# Editing a minibinder against a bacterial DUF5615 domain-containing protein

Target sequence: MRDLELRDAEDPEIFEAAKDQKAIVMTKDSDFVDLVERLGSPPQIIWLTCGNTSNAKLREILSETLPKALKILATGETLVEISGD

Starting binder: MAFYHGFTEEQIERITKIVLKFIDIYGKDSLEILIFGSEENLPILLFPPDEEEQEELEELVKKAKNADDALDIAEEFLDRVKKRR

Predicted starting complex, target first:
Amino acid sequence: MRDLELRDAEDPEIFEAAKDQKAIVMTKDSDFVDLVERLGSPPQIIWLTCGNTSNAKLREILSETLPKALKILATGETLVEISGD
Amino acid sequence: MAFYHGFTEEQIERITKIVLKFIDIYGKDSLEILIFGSEENLPILLFPPDEEEQEELEELVKKAKNADDALDIAEEFLDRVKKRR
């Protein structure tokens, strides 16, 4: 039985569950970048570094960059950073 | 060959729209971790700040039979939440 009740989980537990599912983790938390750099893919990571942006600006950034990030990961990359800067 | 997620371009577009809807409804500060599954296991974890809405989504996604079904569930859930507002 595969169960994704992760709301109470710590970062390494979330990472391991995502690894087992061969999933993509999209997060603002650099701990996941550290984990993938040490442990490797899977999971693949989308790291959001769009700091102090408005909701409208973030939507604008992601509308263009998130599809591109997912396509980059489809080629085999382990990590893509989405900044705004 | 490195690991990659296997989503189609159409599914990538749908994932992007789901993320944009999440931000529109809940705001950028609620976007902490999103998990997108693989072709075989398709949990989409969005973390609505409302615990009851988070539980509702988790229960619905558990019933998903494939990637397109999970994407349908997430889209319909967010549309329902948006109409409540």

All structures and binding effects here are predictions from computer-modelled interfaces, not measurements.

## Round 1: E9L/L20F

How does E9L/L20F, in the binder's first helix, affect the prediction?

Result: Predicted affinity is about unchanged, so the starting binder remains the parent sequence. L9 gives up the glutamate's contact with target K71, while F20 still rests against target R59 and L62 but leaves S63. The binder shifts, and its D24 loses a salt bridge to target R59.

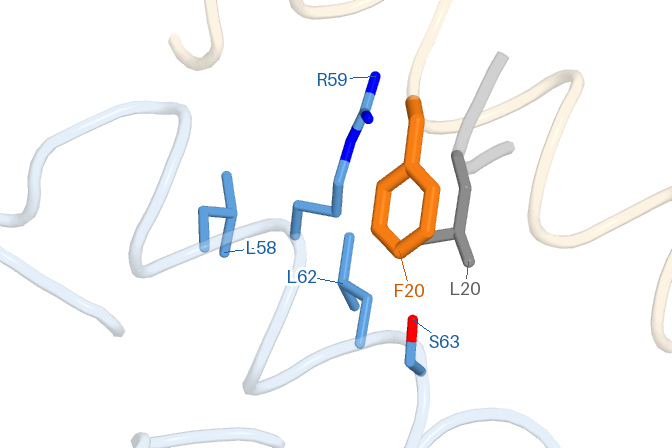
L20F beside target R59, L62 and S63, with the old side chain gray, the new one orange and target residues blue. In every panel, a dashed line is a polar contact in that particular model; the description keeps to bonds found in a majority of the models.

## Round 2: L20F/L45M

What happens when L20F is paired with L45M in the second strand?

Result: The design scores level with the parent sequence, which stays. F20 keeps the leucine's contacts with target R59, L62 and S63, suggesting room for a larger nonpolar group. M45 lets go of target L6 at no evident cost.

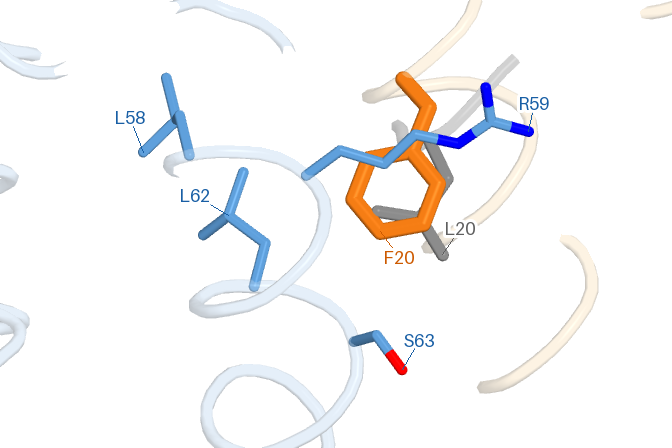
L20F with target L58, R59, L62 and S63.

## Round 3: A2G/I15V/L31I/E58L

How does A2G/I15V/L31I/E58L, spread over loops and helices, compare?

Result: The model sees little difference, and nothing is carried forward. The shorter V15 only grazes target L70, and I31 trades target L48 for L58, another nonpolar partner. Binder positions 2 and 58 are marginal before and after.

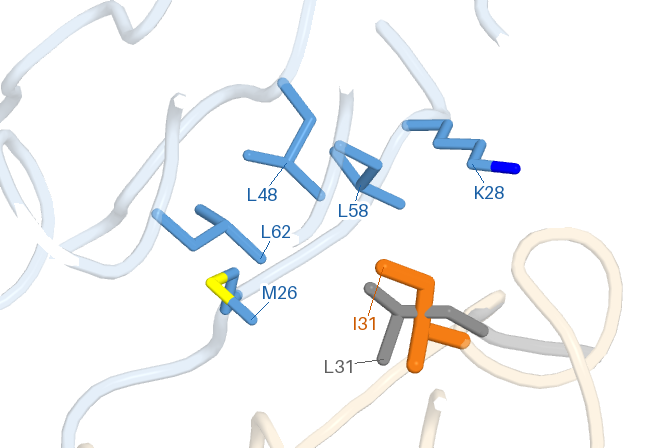
L31I with target M26, L48 and L58.

## Round 4: T16F/L20Y/E32S/E55Y

What follows from T16F/L20Y/E32S/E55Y, which adds aromatic rings to helices and serine to the first strand?

Result: Predicted affinity decreases sharply, and the edits are dropped. F16 keeps target L66 and P67, and S32 keeps its backbone hydrogen bonds, but Y20 retains only target R59 and binder V19 loses target L66. Phenylalanine was tolerated at 20, so the added hydroxyl or crowding from F16 may be responsible.

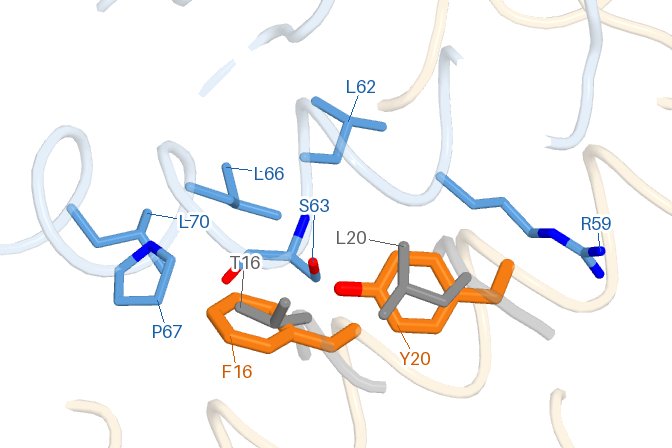
L20Y and T16F with target R59, L62, L66 and P67.

## Round 5: I33T/F47I

Where does I33T/F47I, in the first strand and a later loop, leave the design?

Result: It ties with the parent sequence in the prediction and is not kept. T33 exchanges packing on target F32 for a backbone hydrogen bond with target M26. Threonine, like isoleucine, is beta-branched and suits a strand. I47 preserves the nonpolar contact with target L6.

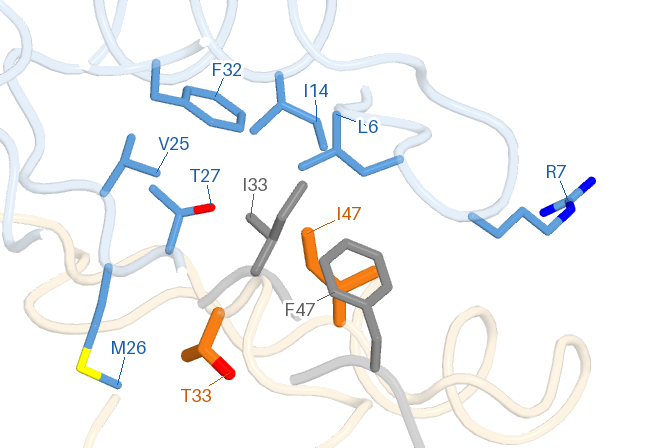
I33T and F47I with target L6, M26 and F32.

## Round 6: N41K/L45P

How does the second strand take N41K/L45P?

Result: The modelled interface is about as good as before, and the parent sequence stands. K41 loses a faint contact with target R2, and P45 loses target L6. As in round 2, the leucine at 45 appears dispensable.

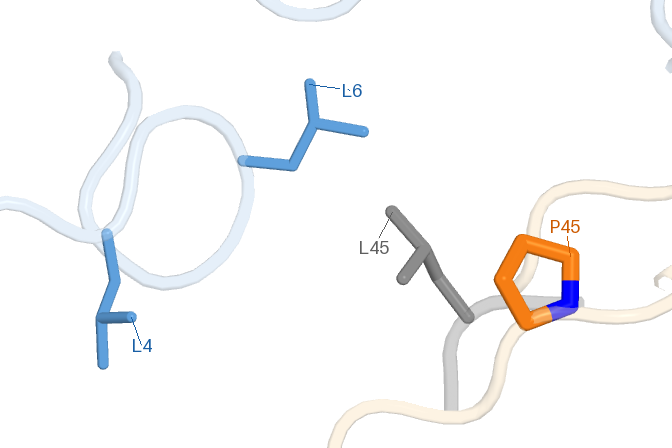
L45P with target L4 and L6.

## Round 7: F3Y/P43D

What does F3Y/P43D do, in the opening loop and second strand?

Result: The design comes out ahead in the prediction and becomes the parent sequence. Y3 moves from target K22, P42 and Q44 to K71. Where proline made no lasting contact, D43 forms a salt bridge with target R2, and binder L34 gains target A18. The charge pairing is a plausible cause, though neither edit is tested alone.

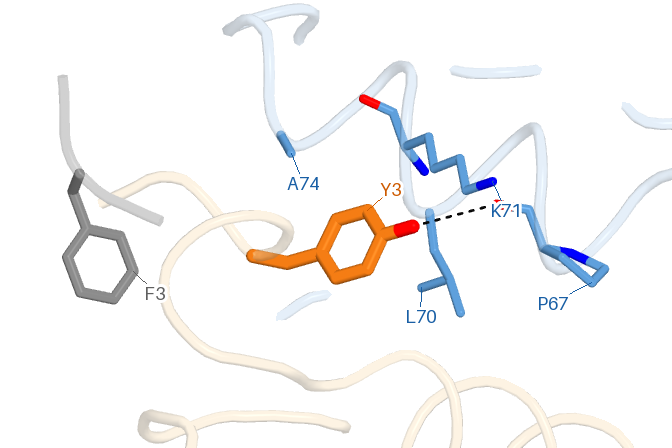
F3Y with target L70, K71 and A74, the old binder laid onto the new pose.

## Round 8: I23M/L31A/F47M/A70M

How does I23M/L31A/F47M/A70M fare, with methionine at helix and loop sites and alanine in a loop?

Result: It scores far below the parent sequence and is discarded. M23 loosens the isoleucine's hold on target L58, and A31 loses target L48 and only brushes M26. M47 keeps target L6 and I14, while position 70 remains peripheral. Thinner packing at 23 and 31 together may explain the drop.

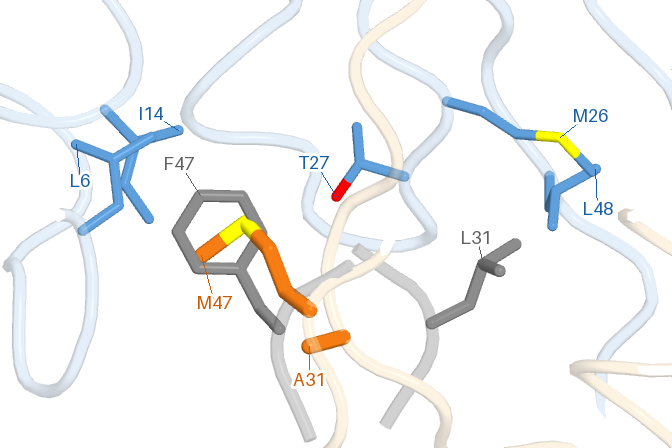
L31A and F47M with target L6, I14, M26 and L48.

## Round 9: K28P/E32Y/I33V/F36I

What comes of K28P/E32Y/I33V/F36I, along the first strand and the loop before it?

Result: By the model, this design is less likely to bind, so it is set aside. The binder shifts: P28 loses target L58, Y32 turns from target F32 toward D29, and V33 takes up F32. I36 leaves target M1, Q21 and A23 for I24. New hydrogen bonds apparently fail to offset the lost packing and binder D29's broken salt bridge with target K28.

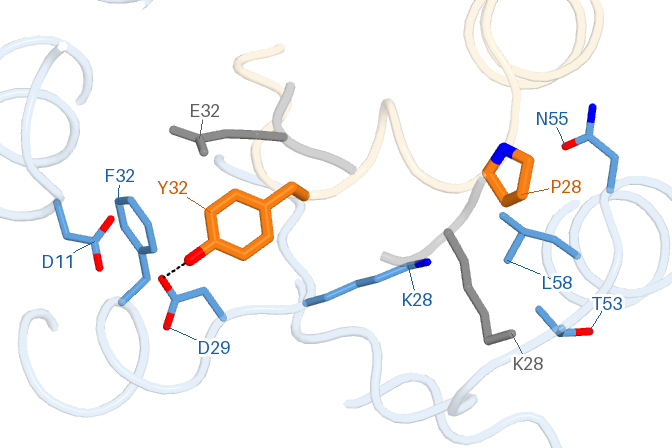
K28P and E32Y with target K28, D29, F32 and L58.

## Round 10: E32N/F36I/E51K/R80E

How does E32N/F36I/E51K/R80E, combining strand edits with helix charge reversals, compare?

Result: The modelled interface deteriorates, and the parent sequence is retained. N32 swaps packing on target F32 for a hydrogen bond to T27, and I36 loses target M1. K51 forfeits the glutamate's salt bridge with target R7, as expected when a positive charge faces arginine. Position 80 stays off the interface.

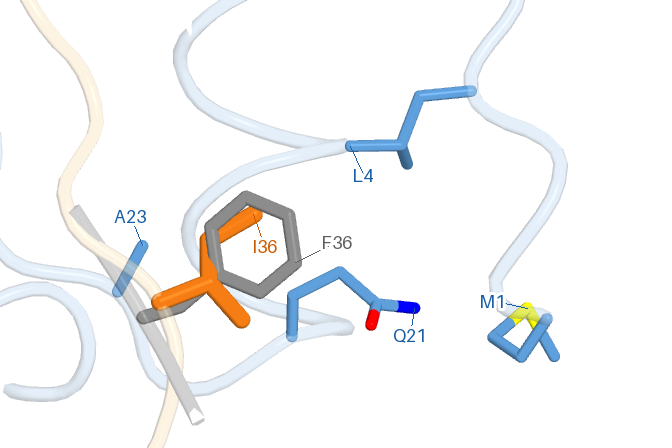
F36I with target M1, Q21 and A23.

## Round 11: L20M/K28I/L31T/E32Q

What is the effect of L20M/K28I/L31T/E32Q, running from the first helix into the first strand?

Result: Predicted affinity holds steady, and the edits are not adopted. M20 keeps target R59, I28 trades target L58 for M26, and T31 loses target M26 and L48. Neutral Q32 removes the like-charge approach to target D11 and lies against target I14 and V25, perhaps offsetting the loss at 31.

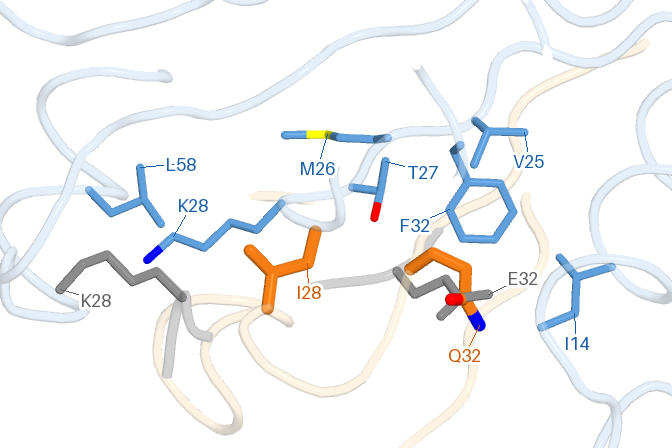
K28I and E32Q with target I14, V25, M26 and K28.

## Round 12: A2F/E32L/G37V/Q54E

How does A2F/E32L/G37V/Q54E, in the opening loop, first strand and second helix, perform?

Result: Predicted affinity increases, making this the new parent sequence. L32 packs against target I14 and F32, replacing a carboxylate that sat near target D11, and binder L31 gains a backbone hydrogen bond to target T27. F2 and V37 make only glancing contacts. E54 stays on target R7 but loses a hydrogen bond and approaches the like-charged D8. Leucine in a nonpolar site is the likeliest contributor, though it is not isolated.

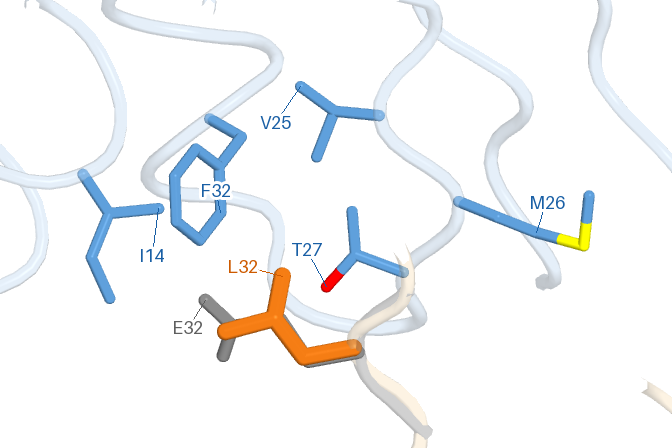
E32L with target I14, V25 and F32.

## Round 13: F2P/I33G

What happens with F2P/I33G, in the opening loop and first strand?

Result: The design falls far behind in the prediction and is dropped. P2 loses only a light touch on target K22, and G33 keeps its backbone bond with target M26. However, the binder shifts and its L31 leaves target T27. Glycine's flexibility may unsettle a strand that tolerated threonine.

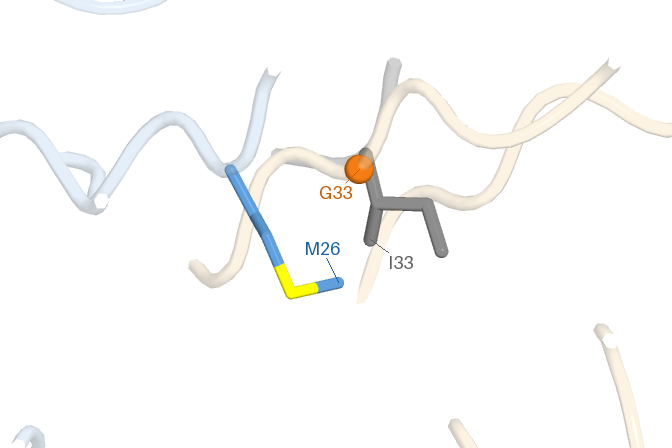
I33G with target M26.

## Round 14: I35R/D43K

How do the two strands respond to I35R/D43K?

Result: The model makes binding much less likely, and neither edit is kept. In a shifted pose, R35 engages target Q21 and A23 instead of pairing backbones with target I24. K43 loses the aspartate's contacts with target M1 and R2. Disturbed strand pairing and a positive charge near R2 could both contribute.

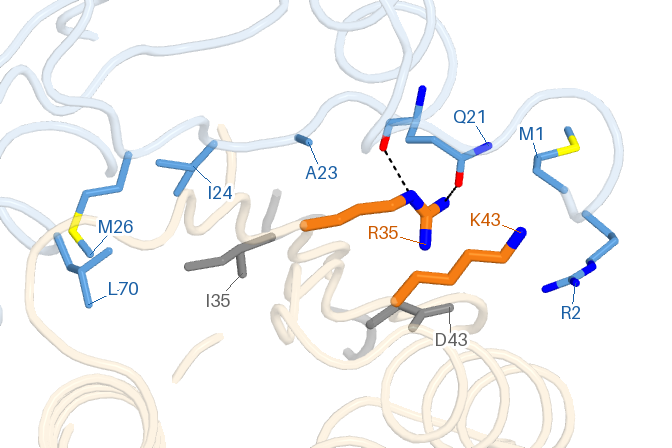
I35R and D43K with target M1, R2, Q21 and I24.

## Round 15: L32E/F36G/I44V/E58M

Where does L32E/F36G/I44V/E58M, across both strands and the second helix, land?

Result: It scores well below the parent sequence, which is unchanged. E32 keeps target F32 but loses I14, while G36 surrenders the ring's packing on target L4, Q21 and A23. M58 leaves target R7, and position 44 loses only a faint contact. Stripping nonpolar bulk from the first strand probably accounts for much of the decline.

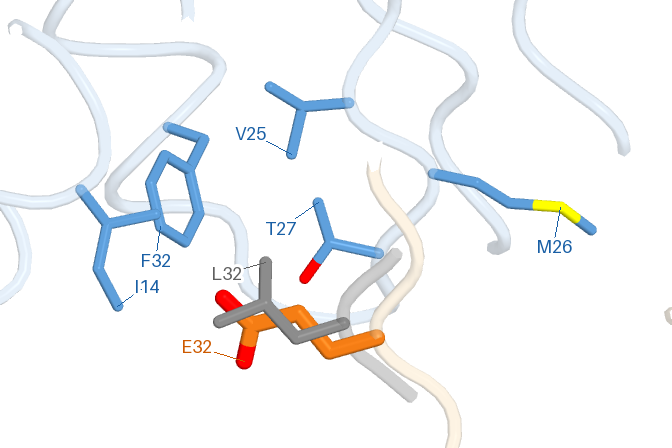
L32E with target I14, V25 and F32.

## Round 16: E9Y/K28E/E51L/V61S

What does E9Y/K28E/E51L/V61S do, in the first two helices and a loop?

Result: Predicted affinity decreases, so the edits are left behind. E28 forms a salt bridge with target K28 but loses target L58. Y9 and L51 give up salt bridges with target K71 and R7, respectively, and S61 slips off target M1. The new charge pair seems insufficient to cover these losses.

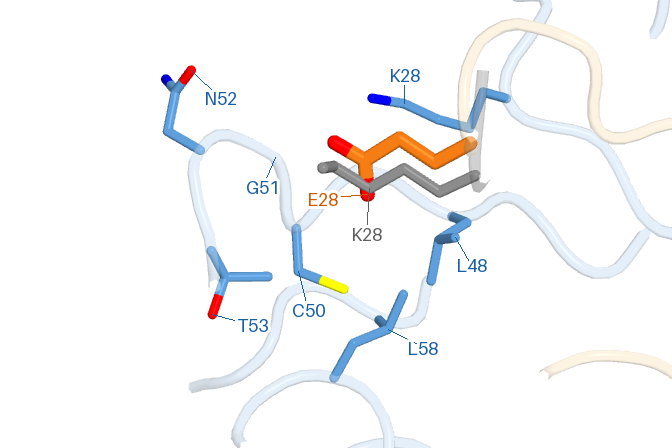
K28E with target K28 and L58.

## Round 17: K28Q/I44V/K62P/A70N

How does K28Q/I44V/K62P/A70N, touching a loop, a strand and the later helices, compare?

Result: It comes out behind in the prediction and is not carried forward. Q28 keeps its packing and adds hydrogen bonds to target K28, T53 and N55, but binder D29 loses its salt bridge and binder L31 loses target M26. V44 and N70 withdraw from target M1. P62 makes no contact but may disrupt its helix.

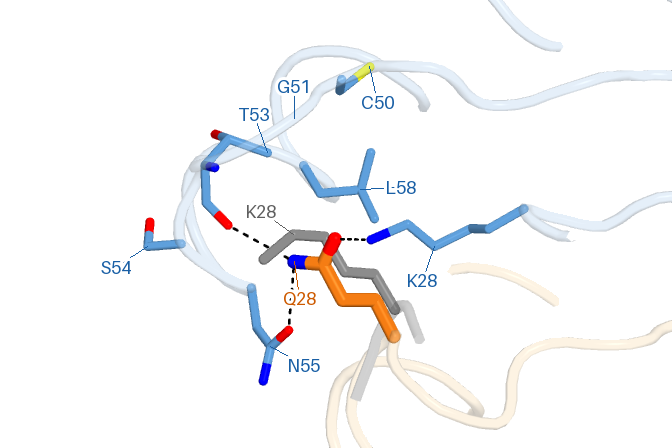
K28Q with target K28, T53, N55 and L58.

## Round 18: I35R/F36I

What follows from I35R/F36I, neighbours in the first strand?

Result: The modelled interface deteriorates greatly, and the parent sequence stays. The binder shifts, R35 loses backbone pairing with target I24, and I36 abandons target L4, Q21 and A23 for I24. Both designs containing I35R move and fall steeply, implicating arginine, though it is never tried alone.

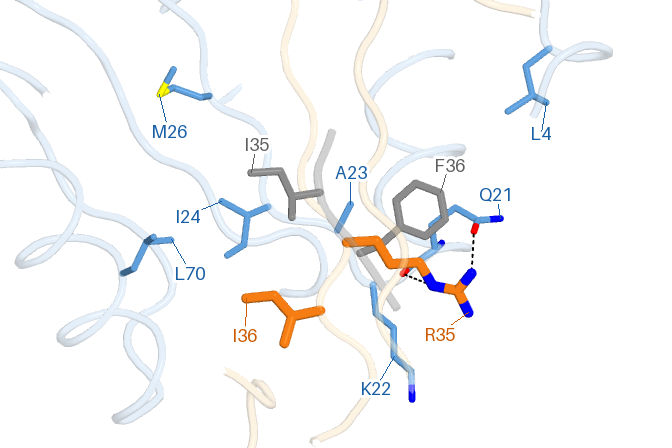
I35R and F36I with target L4, Q21, A23 and I24.

## The best design

The best design comes from round 12 and combines F3Y/P43D with A2F/E32L/G37V/Q54E. It scores far above the starting binder, with a confidently predicted interface.

Final sequence: MFYYHGFTEEQIERITKIVLKFIDIYGKDSLLILIFVSEENLDILLFPPDEEEEEELEELVKKAKNADDALDIAEEFLDRVKKRR

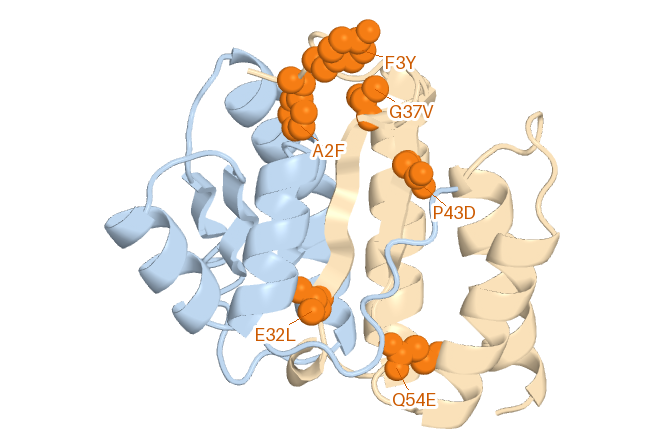
The final complex, target pale blue and binder pale orange, with side chains that differ from the start as orange spheres.

## What this target wants

The predictions favor a binder strand whose backbone, at positions 31, 33 and 35, pairs with target T27, M26 and I24. They favor beta-branched residues at 33 and 35, leucine at 32 against target I14 and F32, and phenylalanine at 36 against target L4, Q21 and A23.

Binder I12, I15, T16, V19, L20 and I23 supply a largely nonpolar helix face over target L58, L62, L66 and L70. Position 20 tolerates phenylalanine or methionine, and F47 covers target L6 and I14.

Around this core, the predictions favor acidic binder residues near basic target ones: E9 by K71, D29 by K28, D43 by R2, and E51 and E55 by R7.

Designs score lower with glycine at 33 or 36, arginine at 35, isoleucine at 36, lysine at 43 or 51, or methionine at 23 together with alanine at 31. Because the edits come in groups, these cautions are inferences rather than isolated effects.